Designing a minibinder against chloroplast ribosome-recycling factor

The target is the chloroplast ribosome-recycling factor of a fabid plant, possibly a single domain of it. Proteins of this family help release ribosomes from messenger RNA after translation.

Target sequence: MVLLRRPKLRLILAWTPNNDGQVIRLTLRQLTSDRRKALTKVVSKQAEEGKVALRNIRRDALKAYEKLQKEKKLSEDTLKDFSSDLQKWTDEYVKKLDTISKQKEKELLKV

The site runs along the target's helices, where aliphatic and aromatic side chains lie among charged ones. The binder has 64 residues, forming two helices joined by a short loop.

Starting binder: DRAERELEEMREEAREIDAIFSRAIEVARGDPEASRKIARAQRRARRTARRIEDFAQELIDLGQ

Here is the predicted structure of the unmutated complex.
């Protein structure tokens, strides 16, 4: 493995429990149907967790900014701009993550 | 490939939103509590974006 600092999902790197030294040489097609199906569930779950995290970050940031606007420490237009920027970012990130993860899920389900 | 293009765009978007957070923190500096909450959200956004991007990269590499 070239990148040893990979995220918690090292399972996606074609990991196999039967040896450490030969994992790098294995391809997705060498995995059983059950293992490929299990990987699709991991992919789907990790993608969903990422989307939830983004939405939570947006919500919390907006709450803090909305409080400032209510206390008249920033304008209504400034709040609207920040809200719009956060919404655009979260929507674009979620859409792109969904595209990449769905494409990989389809590949994992093919023989 | 489309997945690689999408990931590159996500990395650019992460830099853009980080600048927007920095500006929001500047606006909020007169209120330390609000500034800290927005800064915390910025740090969470950085960490979450890196995790998502690393995950997406792993997915792309897995199909190699």
């Amino acid at each position: 493995m070239v990148l040893l600092r990979r995220p918690k999902l090292r399972l996606i790197l074609a990991w196999t429990p039967n040896n450490d030294g030969q994992v790098i040489r294995l391809t997705l097609r060498q995995l059983t149907s059950d293992r490929r199906k299990a990987l699709t569930k991991v992919v789907s779950k990790q993608a969903e967790e990422g989307k939830v995290a983004l939405r939570n970050i947006r919500r919390d940031a907006l709450k803090a900014y909305e409080k400032l606007q209510k206390e008249k420490k920033l304008s209504e237009d400034t709040l609207k701009d920040f809200s719009s920027d956060l919404q655009k970012w979260t929507d674009e990130y979620v859409k792109k993550l969904d595209t990449i993860s769905k494409q990989k899920e389809k590949e994992l389900l093919k023989v | 490939d489309r997945a690689e293009r999408e990931l590159e765009e996500m990395r650019e978007e992460a830099r853009e939103i980080d600048a927007i957070f920095s500006r929001a923190i500047e606006v909020a500096r007169g209120d330390p509590e609000a500034s800290r909450k927005i800064a915390r959200a910025q740090r969470r956004a950085r960490r979450t974006a890196r995790r998502i991007e690393d995950f997406a990269q792993e997915l792309i590499d897995l199909g190699q």

All structures here are predicted, and every effect on binding is judged from a model's view of the interface, with nothing measured. Each step makes mutations in the binder and is compared with the running best, initially the starting design.

Step 1, Glu9Lys + Glu33Arg, leaves computed binding about the same. In the first helix, Lys9 still lies against the target's Lys96 but loses the salt bridge that Glu9 made, which suggests that this bridge is dispensable. Position 33, in the second helix, has no steady contact before or after. The starting design stays.

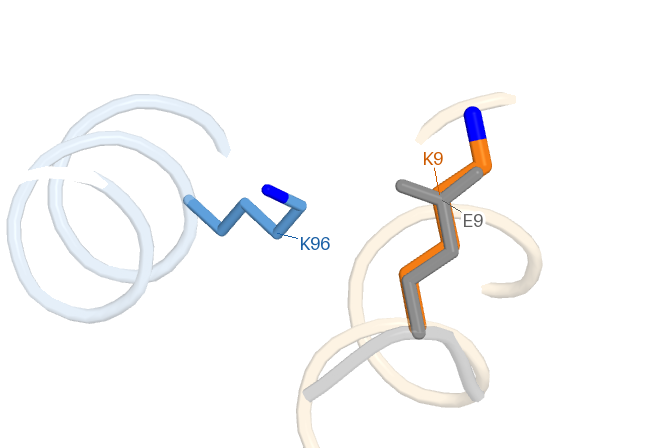
Glu9Lys beside the target's Lys96, with the old side chain in gray, the new one in orange and target residues in blue. Dashes in these pictures mark polar contacts in a single prediction; the text goes by what most predictions agree on, which may be fewer bonds.

Step 2 tries Ala3Arg + Glu58Gln, and the binder is about as likely to bind, by the model. Arg3 reaches the target's Ile100 and Gln103, which alanine only grazed, and forms a salt bridge with its Glu107, though close to the positive Lys104. Gln58 leaves the target's Pro7 for a backbone hydrogen bond with Leu11. The new contacts bring no net gain, and neither mutation is kept.

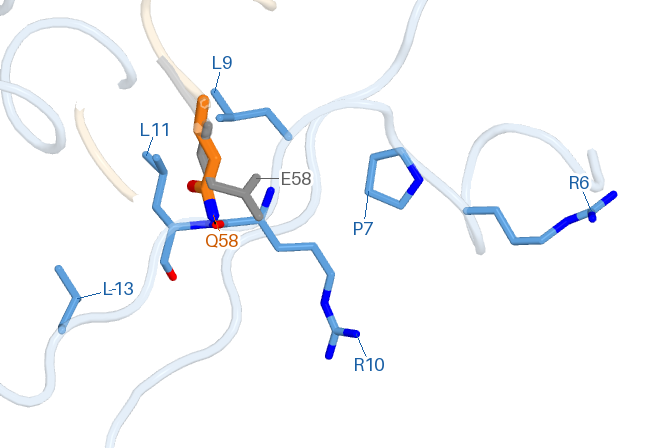
Glu58Gln with the target's Pro7, Leu11 and nearby residues.

With Met10Trp + Ala45Ile in step 3, computed binding goes down sharply, and the model cannot place the binder with confidence. Met10 lay against the target's Tyr93, Lys96 and Leu97, and Ala45, in the second helix, against its Ile57 and Trp89. Larger side chains may not fit these spaces, but either mutation could be responsible. Both are dropped.

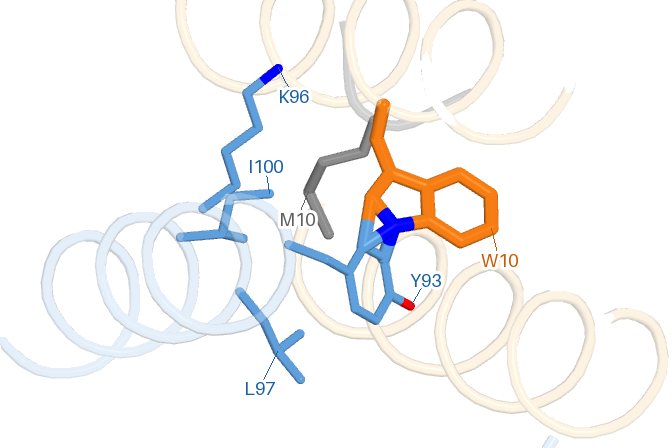
Met10Trp with the target's Tyr93, Lys96, Leu97 and Ile100.

Step 4, Arg11Val + Ala14Val, makes the binder far less likely to bind, by the model. No reliable docked structure emerges. Ala14 rested on the target's Tyr93, which Arg11 only brushed. Valine branches close to the backbone and is a poorer helix former than either, so crowding or a weakened first helix could explain the result. The starting design remains the running best.

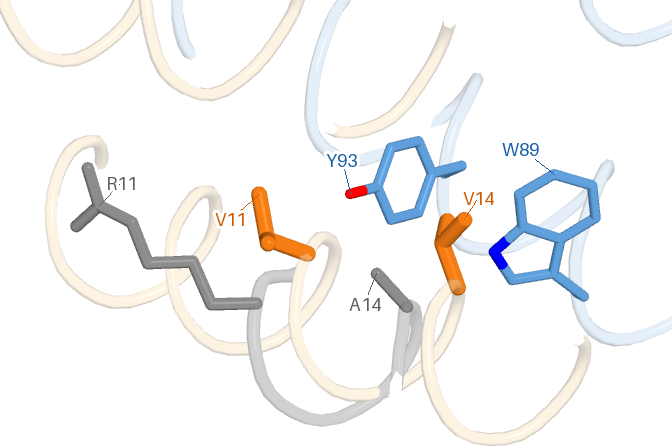
Arg11Val and Ala14Val laid onto the earlier design's pose, near the target's Trp89 and Tyr93.

In step 5, Glu13Met + Ala56Val, computed binding goes up. Glu13 formed a salt bridge with the target's Lys96 but sat near its negative Glu92. Met13 gives up both the attraction and the repulsion, lying along the target's Trp89, Glu92, Tyr93 and Lys96, with a backbone hydrogen bond to Trp89. Val56 meets the target's Ile100 as alanine did, but with more nonpolar surface. Either could help, and the pair is carried forward as the new running best.

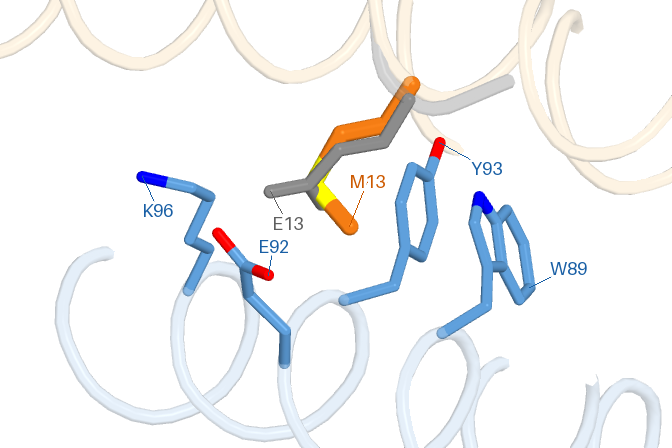
Glu13Met among the target's Trp89, Glu92, Tyr93 and Lys96.

Step 6 brings Glu33Arg + Ile52Val, and computed binding goes down a long way. Ile52, in the second helix, spanned the target's Gly50, Leu54, Tyr93 and Leu97. Valine, one carbon shorter, loses Gly50 and Leu54. Arg33 puts a positive charge near the target's Lys67, but it was tolerated in step 1, so an underfilled hydrophobic patch at position 52 is the likelier cause. Neither is kept.

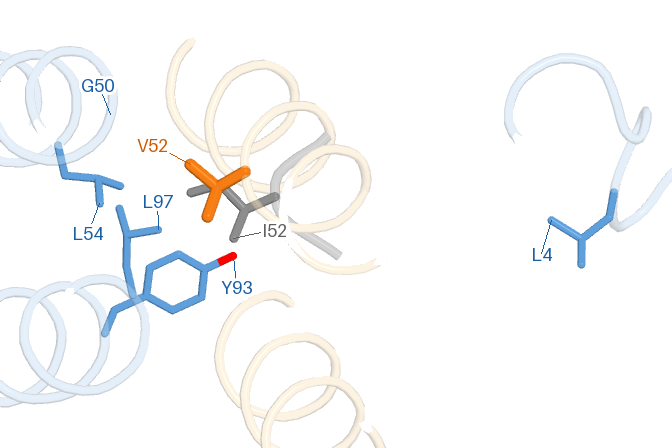
Ile52Val with the target's Gly50, Leu54, Tyr93 and Leu97.

After Glu33Asp + Leu59Phe in step 7, the binder is much less likely to bind, by the model. Asp33 gains a salt bridge with the target's Lys67. Near the end of the second helix, however, Phe59 holds on to the target's Val43 and Lys104 while losing Leu9, Ser101 and the backbone hydrogen bond to Lys104. A flat ring probably fits this recess less well than leucine does. The step 5 design stays.

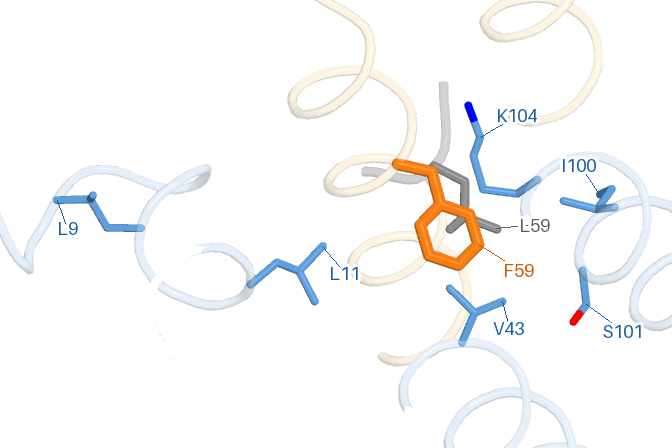
Leu59Phe with the target's Leu9, Val43, Ser101 and Lys104.

Step 8 is Ile17Ala + Thr48Val, for which computed binding goes down. Val48 replaces a hydroxyl with a methyl and extends its contact from the target's Leu54 to Ala53 and Ile57. Ala17 still touches the target's Trp89, with a smaller side chain, while the binder's Phe21 loses the target's Ile57 and Phe82. Looser packing along the first helix is possible, but the contacts do not settle the cause. Both mutations are dropped.

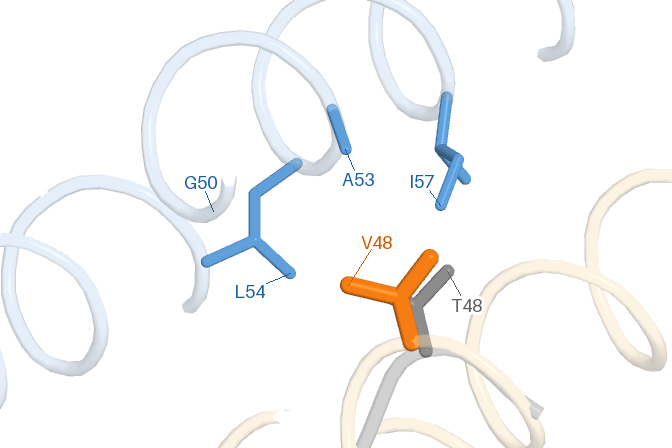
Thr48Val beside the target's Gly50, Ala53, Leu54 and Ile57.

For step 9, Ile17Asn + Ala34Phe, the model finds binding about as likely as before. Asn17 stays on the target's Trp89. Phe34, early in the second helix, adds the target's Ala64 and Tyr65 to the Leu68 that alanine touched. The binder's Phe21 loses the same contacts as in step 8, so that loss alone need not be costly, unless the new ring compensates. The running best is unchanged.

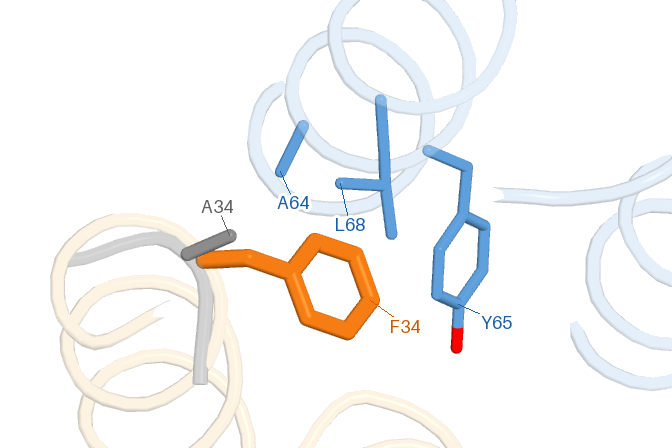
Ala34Phe against the target's Ala64, Tyr65 and Leu68.

Step 10 introduces Ala24Trp + Glu58Val, and computed binding goes down steeply. Ala24, late in the first helix, sat against the target's Tyr65 and Phe82. Trp24 keeps these and adds Thr78 and a backbone hydrogen bond to Tyr65, but the binder's Val27 loses Tyr65. Val58 touches the target's Leu9, as glutamate did. The large ring may displace its neighbors, or valine may suit the exposed helix end poorly. Neither is carried forward.

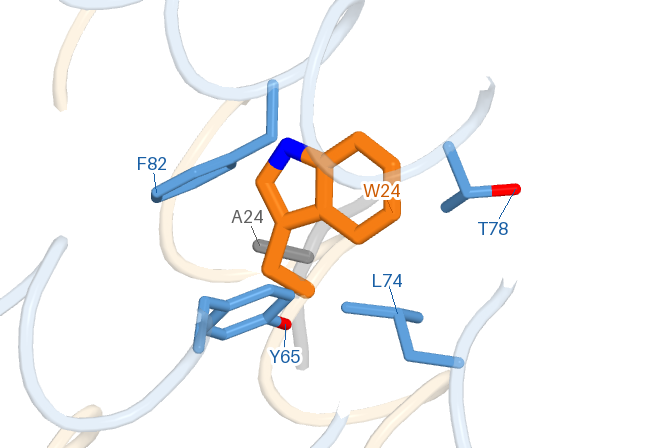
Ala24Trp with the target's Tyr65, Leu74, Thr78 and Phe82.

With Lys37Met + Arg47Met in step 11, computed binding holds level. Met37 removes a positive charge near the target's Lys67, keeps its Ala64 and adds its Lys63. Position 47 makes no lasting contact with either side chain. These second-helix charges seem to matter little, and the step 5 design stays.

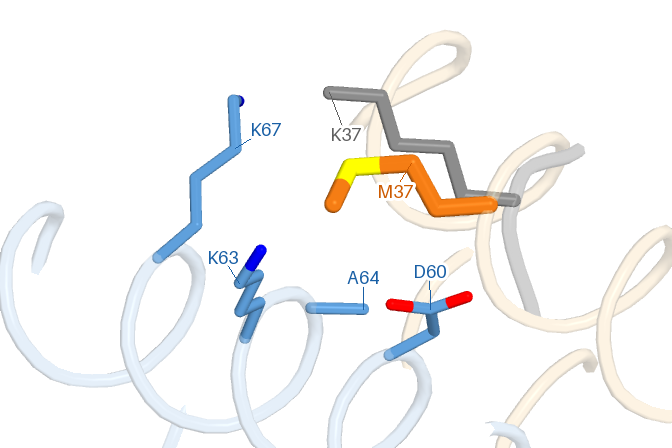
Lys37Met near the target's Asp60, Lys63, Ala64 and Lys67.

Step 12, Glu58Trp + Leu62Val, leaves the binder less likely to bind, by the model. Trp58 shifts from the target's Leu9 onto Leu39 and Val43. Leu62, at the tip of the second helix, rested on the target's Leu39 and Lys104, which the shorter valine hardly reaches. The tryptophan may fail to replace that packing, or may be unfavorable itself. The pair is set aside.

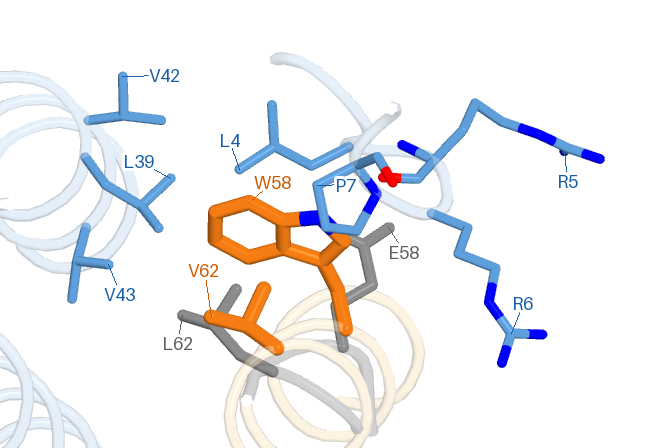
Glu58Trp and Leu62Val near the target's Pro7, Leu39 and Val43.

In step 13, Ala41Tyr + Phe55Lys, computed binding barely moves. Tyr41 lies on the target's Asp60 and Ala61, where alanine had little contact, while the binder's Arg44 loses its salt bridge to Asp60. Lys55 gives up the target's Ala47 and Leu97, but stays on Val43 and Gln46 and hydrogen-bonds to the latter. Lysine's long carbon chain may partly stand in for the ring, or gains and losses may cancel. Neither mutation is kept.

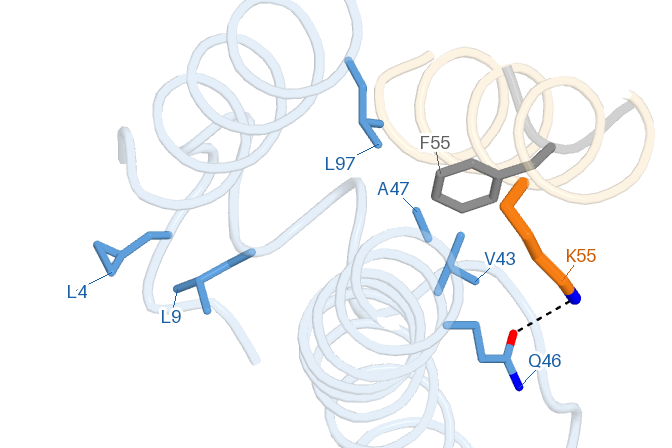
Phe55Lys with the target's Val43, Gln46, Ala47 and Leu97.

Step 14 tests Met13Trp + Ile17His, and the binder becomes far less likely to bind, by the model. Trp13 loses methionine's packing and backbone hydrogen bond with the target's Trp89, while His17 touches Trp89 and Leu86. Further along, the binder's Ile20 and Phe21 both leave the target's Phe82. Rigid rings one turn apart may keep the first helix from seating properly. The running best stands.

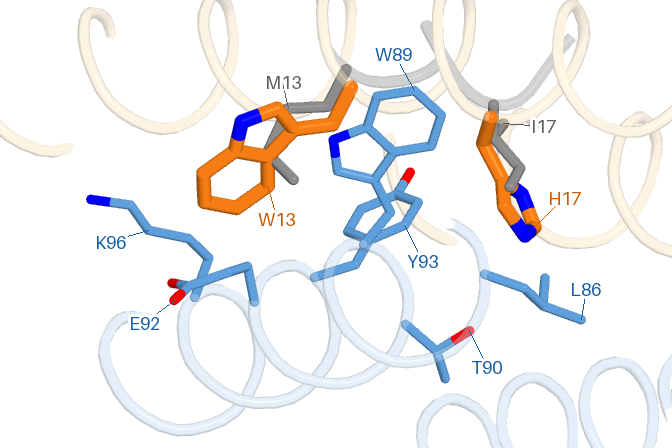
Met13Trp and Ile17His near the target's Leu86, Trp89, Glu92, Tyr93 and Lys96.

Under Met10Val + Leu59Ile in step 15, computed binding goes down markedly. Val10 keeps the target's Tyr93, gaining a backbone hydrogen bond, but no longer reaches Lys96 or Leu97. Ile59 keeps the target's Lys104 and gains Ile100, yet loses Leu9, Val43 and Ser101. Alongside steps 3 and 7, this suggests that shape matters at both positions as well as hydrophobicity, although neither is changed alone. Both mutations are dropped.

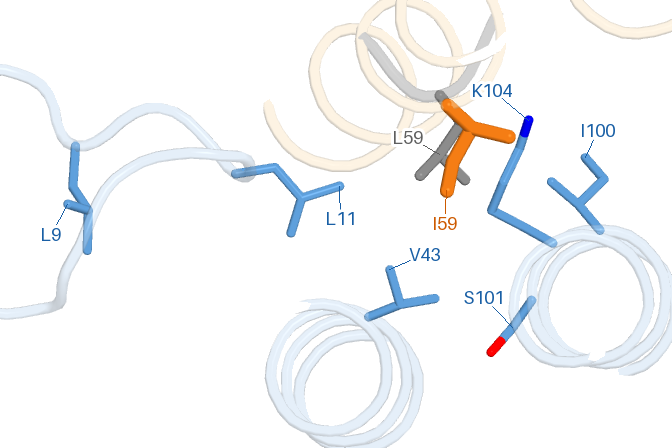
Leu59Ile with the target's Leu9, Val43, Ile100, Ser101 and Lys104.

Step 16, Met13Glu + Ile20Ser, makes the binder more likely to bind, by the model. The restored Glu13 regains its salt bridge with the target's Lys96, despite the nearby Glu92. Ser20 gives up isoleucine's contact with the target's Phe82 and hydrogen-bonds to Asp85, a carboxylate better matched by a hydroxyl than by a hydrocarbon. The binder's Glu16 also gains a salt bridge with the target's Lys88. This polar pairing may explain the gain, though the two mutations are not tested apart. Both are kept.

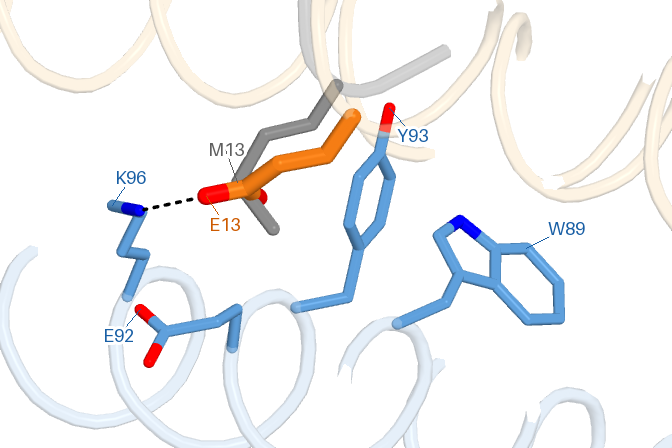
Met13Glu with the target's Trp89, Glu92, Tyr93 and Lys96.

The step 16 design is the best overall. It has a confidently predicted interface and is far more likely to bind than the starting design, by the model. With position 13 back to glutamate, only Ile20Ser + Ala56Val separate the two, so the predicted gain belongs to that pair and does not need Met13.

Final binder: DRAERELEEMREEAREIDASFSRAIEVARGDPEASRKIARAQRRARRTARRIEDFVQELIDLGQ

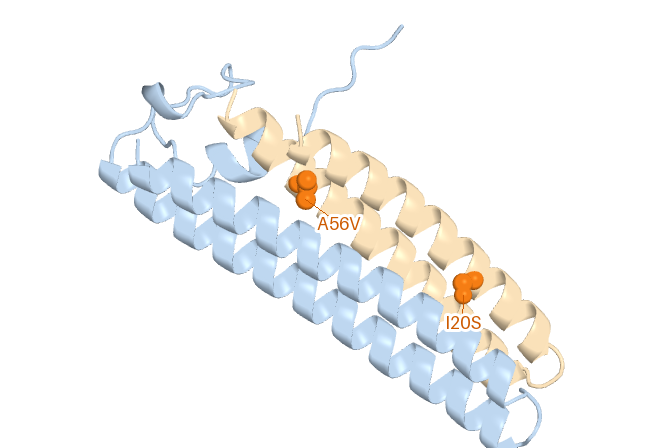
The whole final complex, with the target in pale blue, the binder in pale orange and the side chains that differ from the start as orange spheres.

The predictions favor a binder with closely fitted nonpolar side chains along the target's helices. These are Met10 and Ile52 at the target's Tyr93, with Ile52 also reaching Leu54 and Leu97, then Val56 on the target's Ile100, Leu59 between its Val43 and Lys104, and Leu62 on its Leu39. Alanine appears to suit binder positions 14, 24 and 45, next to the target's aromatic rings. Along the charged edge, the favored design pairs Ser20 with the target's Asp85, Glu16 with its Lys88 and Glu13 with its Lys96.

Since mutations come in pairs, the cautions are inferences. The predictions argue against shortening binder positions 52 and 62, reshaping 10 and 59, enlarging the close-set alanines, or placing rings at 13 and 17 together. Charge changes at binder positions 3, 9, 37 and 47 appear tolerated without benefit, and extra contacts alone do not reliably raise computed binding.